A phenylalanine on one helix of the target, a bacterial ATPase, offers a greasy ring close to several charged side chains. The binder is a 68-residue miniprotein. All structures and outcomes here are computed, and none has been tested by experiment.

Target: MQNYADQVNLHARIYAMKGRLLSLRDYASIVREKHTFALKPSNVHDLIEAKEKLFREQIAPVIELAEAYDKYAPIFLAYLRQFEVHNAKILLIKAAGKESLEQWYDIAPFSTLEKNLLNKNLTLAEVMSLLADTYPGNDFKPVSSYLRMAINLDIRAARNIFNSSFLISDQGRKEFHEMMLKRIAVLAVIWSYRLRIYHQWSENNIRLYLEKFNNLFDVNVESRICTLQEELKQHIDKLRKSGEQEPSVIDIEHHLEHNYYVWVSFMFHRDFHSIYCVVAYLWLLFYQIKNLFRIIDGRRFGLSDDAILNKMICNQ

Starting binder: MTKKEKKKEAKKILKEFRKLLRKMLKNGFSLEELLKLASKFRDRAKELGSDEARARIFRELINYLRPI

Structure prediction before any mutation:
Amino acid sequence: MQNYADQVNLHARIYAMKGRLLSLRDYASIVREKHTFALKPSNVHDLIEAKEKLFREQIAPVIELAEAYDKYAPIFLAYLRQFEVHNAKILLIKAAGKESLEQWYDIAPFSTLEKNLLNKNLTLAEVMSLLADTYPGNDFKPVSSYLRMAINLDIRAARNIFNSSFLISDQGRKEFHEMMLKRIAVLAVIWSYRLRIYHQWSENNIRLYLEKFNNLFDVNVESRICTLQEELKQHIDKLRKSGEQEPSVIDIEHHLEHNYYVWVSFMFHRDFHSIYCVVAYLWLLFYQIKNLFRIIDGRRFGLSDDAILNKMICNQ
Amino acid sequence: MTKKEKKKEAKKILKEFRKLLRKMLKNGFSLEELLKLASKFRDRAKELGSDEARARIFRELINYLRPI
Repeated sequence: MQNYADQVNLHARIYAMKGRLLSLRDYASIVREKHTFALKPSNVHDLIEAKEKLFREQIAPVIELAEAYDKYAPIFLAYLRQFEVHNAKILLIKAAGKESLEQWYDIAPFSTLEKNLLNKNLTLAEVMSLLADTYPGNDFKPVSSYLRMAINLDIRAARNIFNSSFLISDQGRKEFHEMMLKRIAVLAVIWSYRLRIYHQWSENNIRLYLEKFNNLFDVNVESRICTLQEELKQHIDKLRKSGEQEPSVIDIEHHLEHNYYVWVSFMFHRDFHSIYCVVAYLWLLFYQIKNLFRIIDGRRFGLSDDAILNKMICNQ
Repeated sequence: MTKKEKKKEAKKILKEFRKLLRKMLKNGFSLEELLKLASKFRDRAKELGSDEARARIFRELINYLRPI
């Protein structure tokens, strides 16, 4: 009774929550309404505050789901935890003496990192010790670069979401795992381009990095990475033949993320009653949060409405 | 200015921006200084009339500062 009733109730809530996600028409309305209080123009400090407030508003329904459904809470907590990994990366960057425009993701009441840590001027060694306690099983060696630590945190967060369904016997677990393996492959390809272009990693170091994805999941992620790399090569070749500019890392990321969104959105509509629809919704919401951040950024930096809207990852 | 010439000049603006941005990041310039750099290059792209270059300048700054 409780298990079946909870499943039916969860799916009904997920369907309703999916229906409230923003379309391109909705984003266009938000961009044209330049005075909405959630997206008001700001300096850098106000930019970060606006994003933090927006995140809390957007993530509140997921926090409610984690509190309401004990059986499914591991999925929601693992999803929420990936945002807190972003907070860990901000601490690492600050400890490494680098500047950041990144916002803090508040996942209270599930927080394990408090925002006031940003004010404590922690050294890299102190941050690494703190993160070793918070995220056990990660190898935080004092001589490792903060980039390797950040990558390891992201890989572990993806693994935790992938593994969260093993305690659940509901239908659609295979599709859930495939959705997460495809997401991991997208992350791997994006990170490899960012490491090469922004951080000048060697091809050998990038190859060793990609092997970590294969080794962590006891499944072959490599075939999915290769599929994405081949598709991306064909896409780039098409652009070259049409006389277009070589795509930047930004263009590559947007292409891969947009294709993943389209696939996830299609999967949501195929079988509403399977547990993978919960994860599909969570990824669709993830893209909505990113879209709203893109609007806030675009307004702060004086981008045209069209330049902002051209980068929305959403339903048409 | 032709469409081809505008595209070529936009590429030069972006290339110059990336070079300076990398140097300033390496030398520990403040966020305010980095934003001033981006604003100067945004204004050059605006004078050129390149909406694409204008958008890319700030997006590239954000992506350079994003934790990896």

That phenylalanine is Phe301. Residues numbered above 68 belong to the target, and lower numbers to the binder unless stated otherwise.

## Positions 35 and 52

Leu35, on binder helix 2, touches the target's Val44 and Phe301, while Glu52, on helix 3, has no steady partner. What do Leu35→Phe and Glu52→Val do?

Computed binding goes down. Phe35 keeps both partners and adds Leu101, so contacts don't explain the loss. The ring may fit awkwardly, or valine may weaken helix 3.

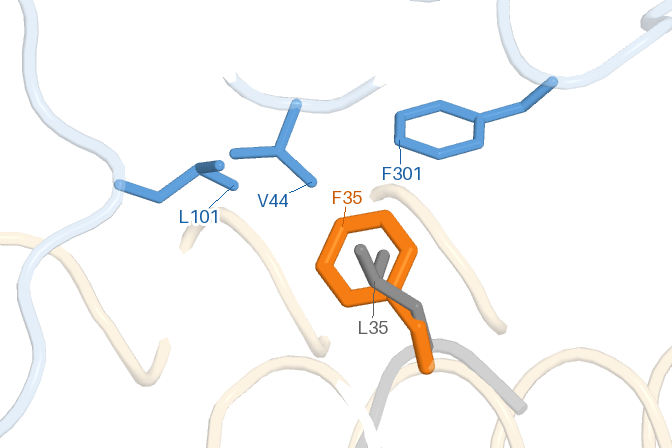
Leu35→Phe near the target's Val44, Leu101 and Phe301, with the old side chain gray, the new orange and the target blue. Each close-up shows one of several predicted models, with close polar atoms joined by dashes; some don't hold up in repeat predictions, and the text doesn't count them.

## Positions 31 and 58

Leu31, on helix 2, meets the target's Val44, Glu99 and Leu101, and Phe58, on helix 3, meets Phe301. How do Leu31→Met and Phe58→Thr fare?

The mutant is predicted to bind much worse. Met31 trades the target's Val44 and Leu101 for Ser100. Thr58 touches Phe301 and Leu303, but may be too small and polar for them.

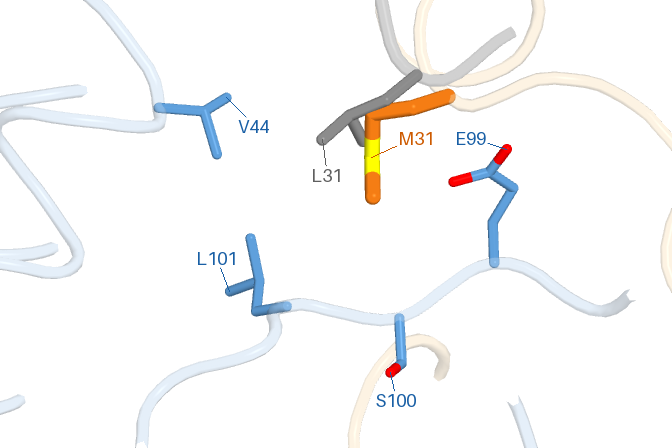
Leu31→Met near the target's Val44, Glu99, Ser100 and Leu101.

## Positions 29 and 58

Phe29, in a loop, grazes Glu99, and Phe58 rests on Phe301. What follows from Phe29→Tyr and Phe58→Leu?

Computed binding goes up, making this the best design so far. Tyr29 still only grazes Glu99, whereas Leu58 contacts Asp297, Phe301 and Leu303. Ala38 and Arg42 also settle against Phe301. Leucine may nest better than a ring, though neither mutation is tested alone.

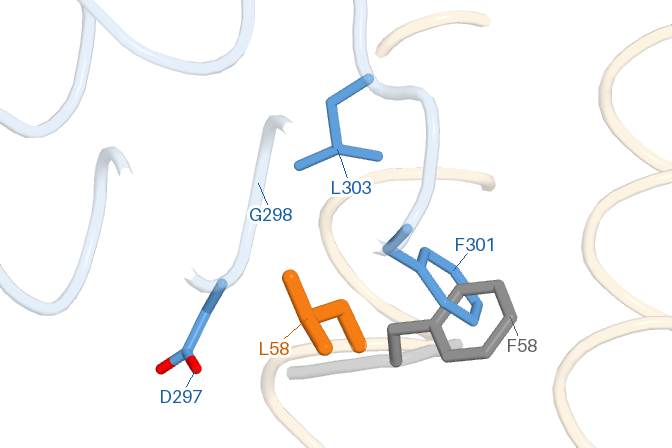
Phe58→Leu near Asp297, Gly298, Phe301 and Leu303.

## Positions 39, 51 and 67

Ser39 brushes Phe301, Asp51 hydrogen-bonds to Ser304, and Pro67, in the tail, lies against Lys89 and Ile93. How do Ser39→Tyr, Asp51→Thr and Pro67→Gly compare with the best design so far?

Computed binding falls sharply, and no reliable pose emerges. Glycine may loosen the tail, or tyrosine may crowd Phe301.

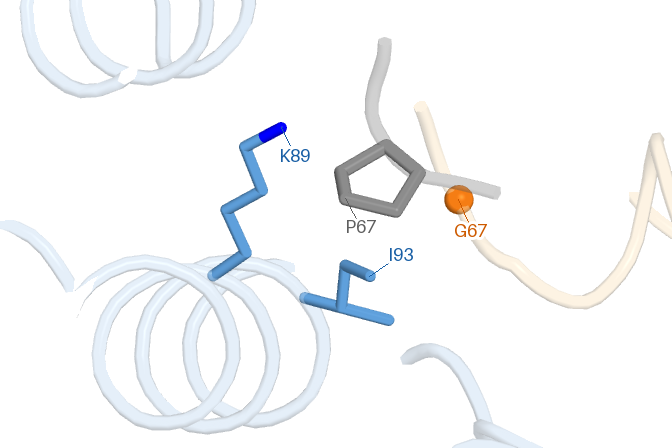
Pro67→Gly near Lys89 and Ile93.

## Positions 54, 62 and 68

On helix 3, Arg54 skims residues 301–304 and Ile62 touches Asp297. The terminal Ile68 sits among Ala150, Ile151, Trp191 and Leu195. What about Arg54→Asn, Ile62→Val and Ile68→Phe?

Computed binding is about unchanged, and the mutant is not kept. Asn54 and Val62 make only glancing contacts, and Phe68 moves to Lys89. New hydrogen bonds from Leu31 and Arg59 may offset the lost packing.

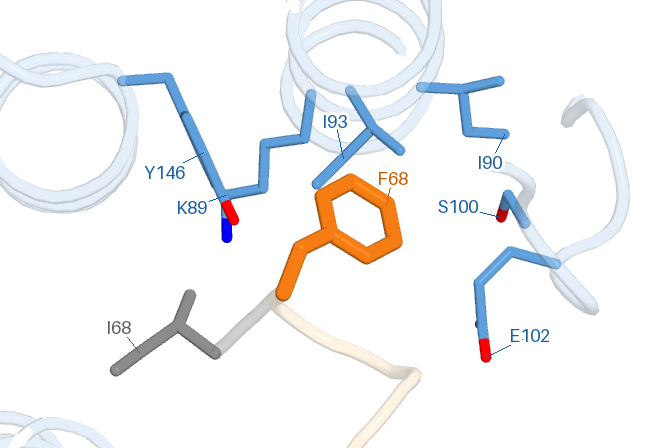
Ile68→Phe near Lys89, Ile93 and Tyr146, with the old binder overlaid on the new pose.

## Positions 30, 31 and 59

Ser30 grazes Glu99, Leu31 meets the target's Val44, Glu99 and Leu101, and Arg59 lies against Ile250 and the similarly charged Lys311. What do Ser30→Thr, Leu31→Ala and Arg59→Glu bring?

This mutant is predicted to bind worse. Glu59 forms a salt bridge with Lys311, but Ala31 retains only Leu101. Lost hydrophobic packing may outweigh the new charge pair.

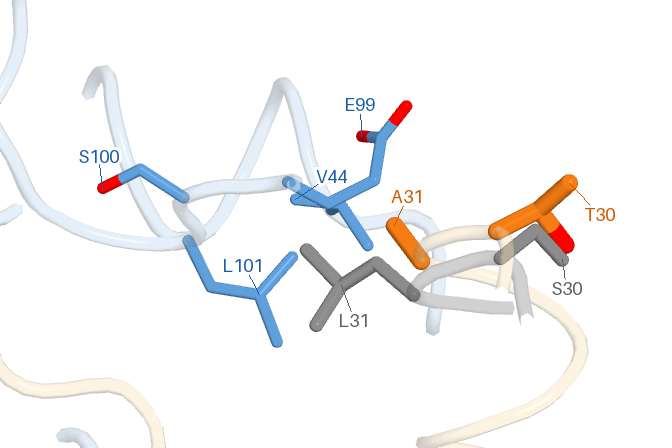
Leu31→Ala and Ser30→Thr near the target's Val44, Glu99 and Leu101.

## Positions 55 and 58

Ala55 lightly touches Leu303 and Ala307, and Leu58 contacts Asp297, Phe301 and Leu303. What happens with Ala55→Phe and Leu58→Arg?

Computed binding drops steeply, leaving the binder's placement uncertain. Arginine probably brings charge into a mostly greasy spot, and a ring at 55 may lack room.

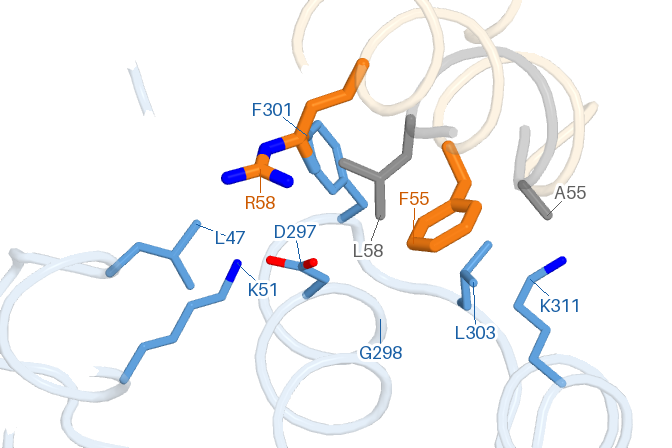
Leu58→Arg and Ala55→Phe near Asp297, Phe301, Leu303 and Lys311.

## Positions 7 and 64

Lys7, on helix 1, has no steady partner, and Tyr64, on helix 3, leans on Tyr198. Where do Lys7→Leu and Tyr64→Trp lead?

Down goes computed binding. Leu7 grazes Gln245 and Trp64 keeps Tyr198, but Asn63 loses both hydrogen bonds to Arg194. The larger ring may displace its neighbor.

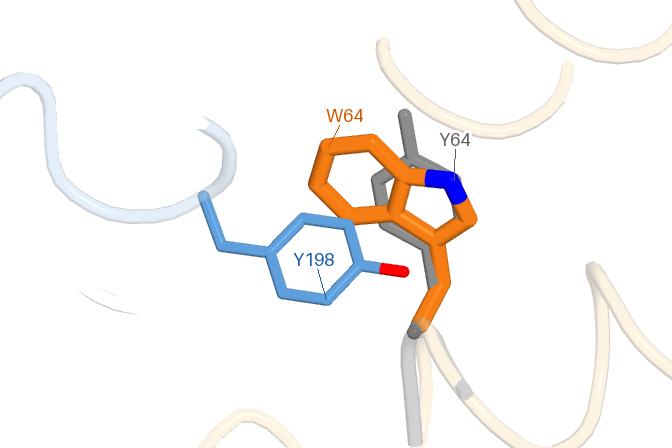
Tyr64→Trp beside Tyr198.

## Positions 67 and 68

Pro67 covers Lys89 and Ile93, and Ile68 occupies the pocket by Trp191. What is the effect of Pro67→Leu and Ile68→Glu?

The mutant is predicted to bind far worse, with no trustworthy pose. Glutamate likely suits that nonpolar pocket poorly, and the tail loses proline's stiffness.

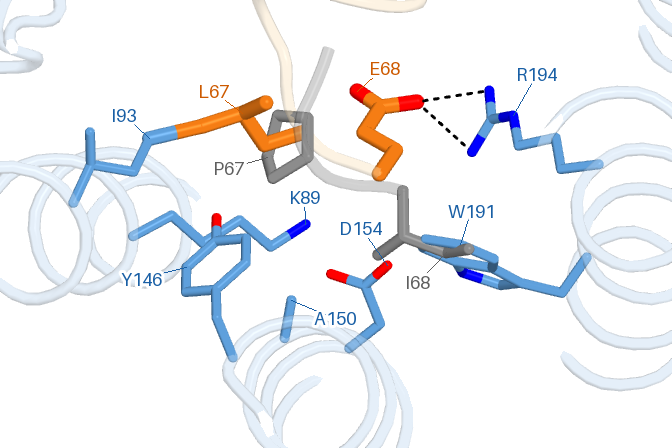
Ile68→Glu and Pro67→Leu near Lys89, Ile93, Ala150 and Trp191.

## Positions 39 and 63

Ser39 brushes Phe301, while Asn63 touches Tyr198 and makes two hydrogen bonds with Arg194. How do Ser39→Ile and Asn63→Phe turn out?

Computed binding goes down a long way. Ile39 still only brushes Phe301. Phe63 packs against Tyr198, Val249 and Ile250 but loses the Arg194 bonds, which the extra packing apparently cannot replace.

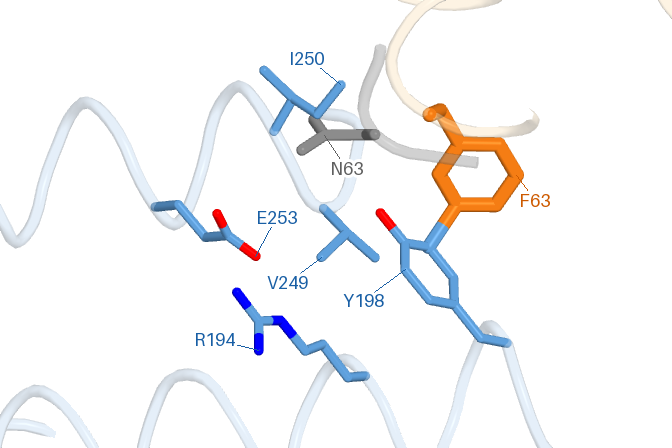
Asn63→Phe near Arg194, Tyr198, Val249 and Ile250.

## Positions 56 and 58

Arg56 hydrogen-bonds to Ser248 and pairs with Asp251, and Leu58 sits against Phe301 and Leu303. What comes of Arg56→Tyr and Leu58→Glu?

The prediction is much worse binding, without a dependable pose. Tyrosine cannot form the salt bridge, and glutamate may be repelled by nearby Asp297.

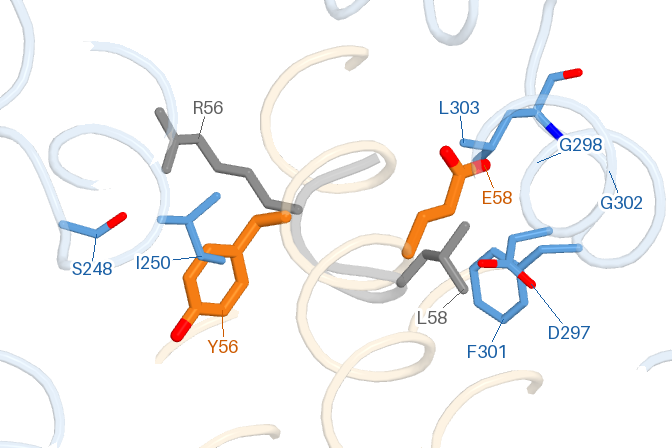
Leu58→Glu and Arg56→Tyr near Ser248, Asp297 and Phe301, with the mutant overlaid on the earlier pose.

## Positions 38, 62 and 63

Ala38 touches Phe301, Ile62 touches Asp297, and Asn63 bonds to Arg194. What do Ala38→Val, Ile62→Glu and Asn63→Gln change?

Computed binding plunges, and the pose is unresolved. Glu62 would face another acid, and the longer glutamine may misalign the Arg194 bonds.

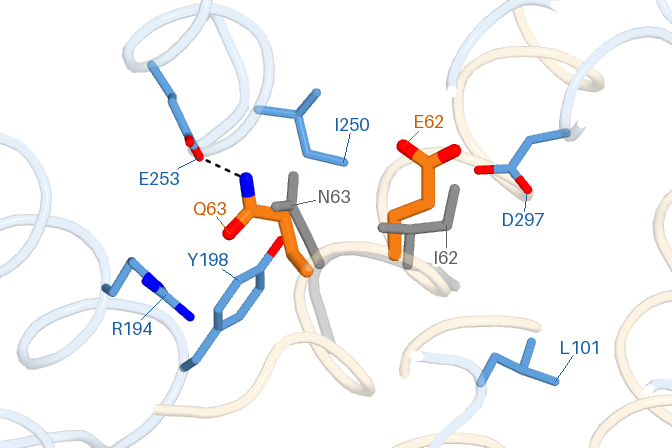
Asn63→Gln and Ile62→Glu near Arg194, Tyr198 and Asp297.

## Positions 38, 55 and 66

Ala38 meets Phe301, Ala55 skims Leu303 and Ala307, and Arg66, in the tail, lies along Arg194 and pairs with Glu253. How do Ala38→Arg, Ala55→Met and Arg66→Gln perform?

They are predicted to make the design bind far worse, and its placement is unclear. Glutamine forfeits the salt bridge, and both larger side chains may crowd the interface.

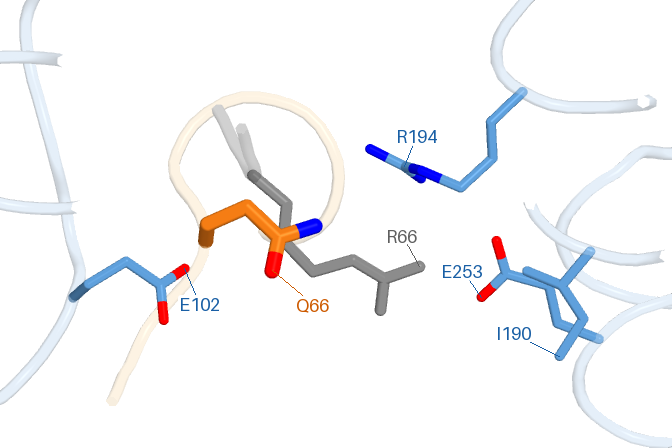
Arg66→Gln near Arg194 and Glu253, with the mutant overlaid on the earlier pose.

## Positions 22 and 59

Arg22, on helix 1, grazes Ile197, and Arg59 contacts Ile250 and Lys311. What results from Arg22→Ile and Arg59→Leu?

Computed binding goes down greatly. Ile22 has no steady partner, and Leu59 keeps only Ile250. These modest contact changes don't explain so large a loss.

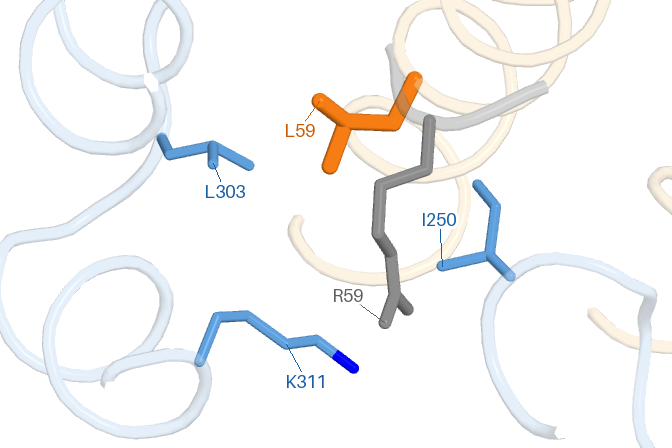
Arg59→Leu near Ile250, Leu303 and Lys311.

## Positions 35, 58 and 62

Leu35 touches the target's Val44, Leu58 lies against Phe301 and Leu303, and Ile62 meets Asp297. What about Leu35→Ala, Leu58→Met and Ile62→Val?

The mutant is predicted to bind much worse, and no convincing pose appears. Val62 was tolerated in an earlier combination, so suspicion falls more on the shortened Ala35 or the flexible Met58.

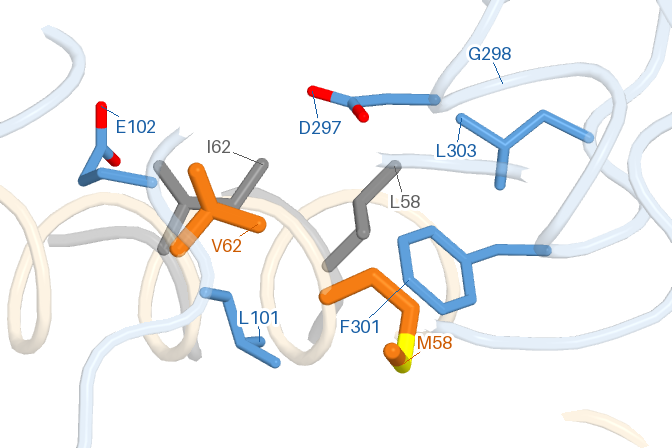
Leu58→Met and Ile62→Val near Leu101, Asp297, Phe301 and Leu303.

## Positions 30, 54 and 62

Ser30 grazes Glu99, Arg54 skims residues 301–304, and Ile62 touches Asp297. What do Ser30→Thr, Arg54→Gln and Ile62→Phe do?

Computed binding goes up, and all three are kept. Thr30 has no steady partner. Gln54 hydrogen-bonds to the Ser304 backbone and touches Ala307, while Phe62 spans Leu101 and Asp297. Lys7 also pairs with Glu244. Glutamine's reach and the ring's bulk may both help, though their shares are unknown.

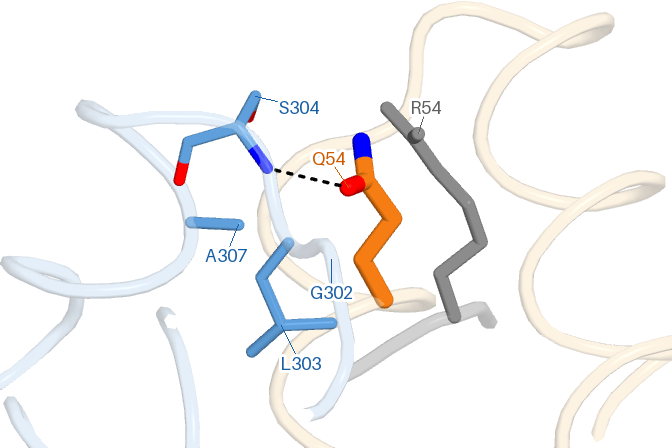
Arg54→Gln near Gly302, Leu303, Ser304 and Ala307.

## What the target wants

The best design overall carries Phe29→Tyr, Ser30→Thr, Arg54→Gln, Phe58→Leu and Ile62→Phe, and is predicted to bind far better than the start.

Final binder: MTKKEKKKEAKKILKEFRKLLRKMLKNGYTLEELLKLASKFRDRAKELGSDEAQARILRELFNYLRPI

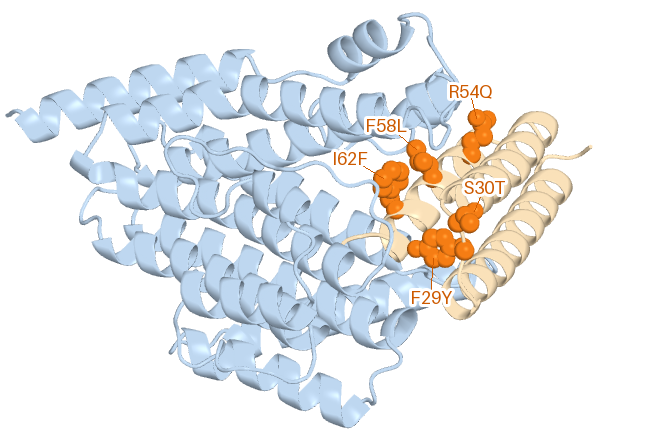
The final complex, with the target pale blue, the binder pale orange and the changed side chains as orange spheres.

Since every mutant combines mutations, preferences at single positions are inferences. The predictions favor a hydrophobic center on helix 3, with Leu58 against Phe301 and Leu303, and Phe62 against Leu101. Leucines at 31 and 35 cover the target's stretch from Leu39 to Val44, and Pro67 sits against Lys89 and Ile93.

Around this center, they favor well-matched polar groups: Gln54 for Ser304, Arg56 for Asp251, Asn63 for Arg194 and Arg66 for Glu253. They disfavor charge at 58, an acid at 62 or 68, shrinking 31 or 35, enlarging 38 or 55, and trading the Arg194 hydrogen bonding for bulk.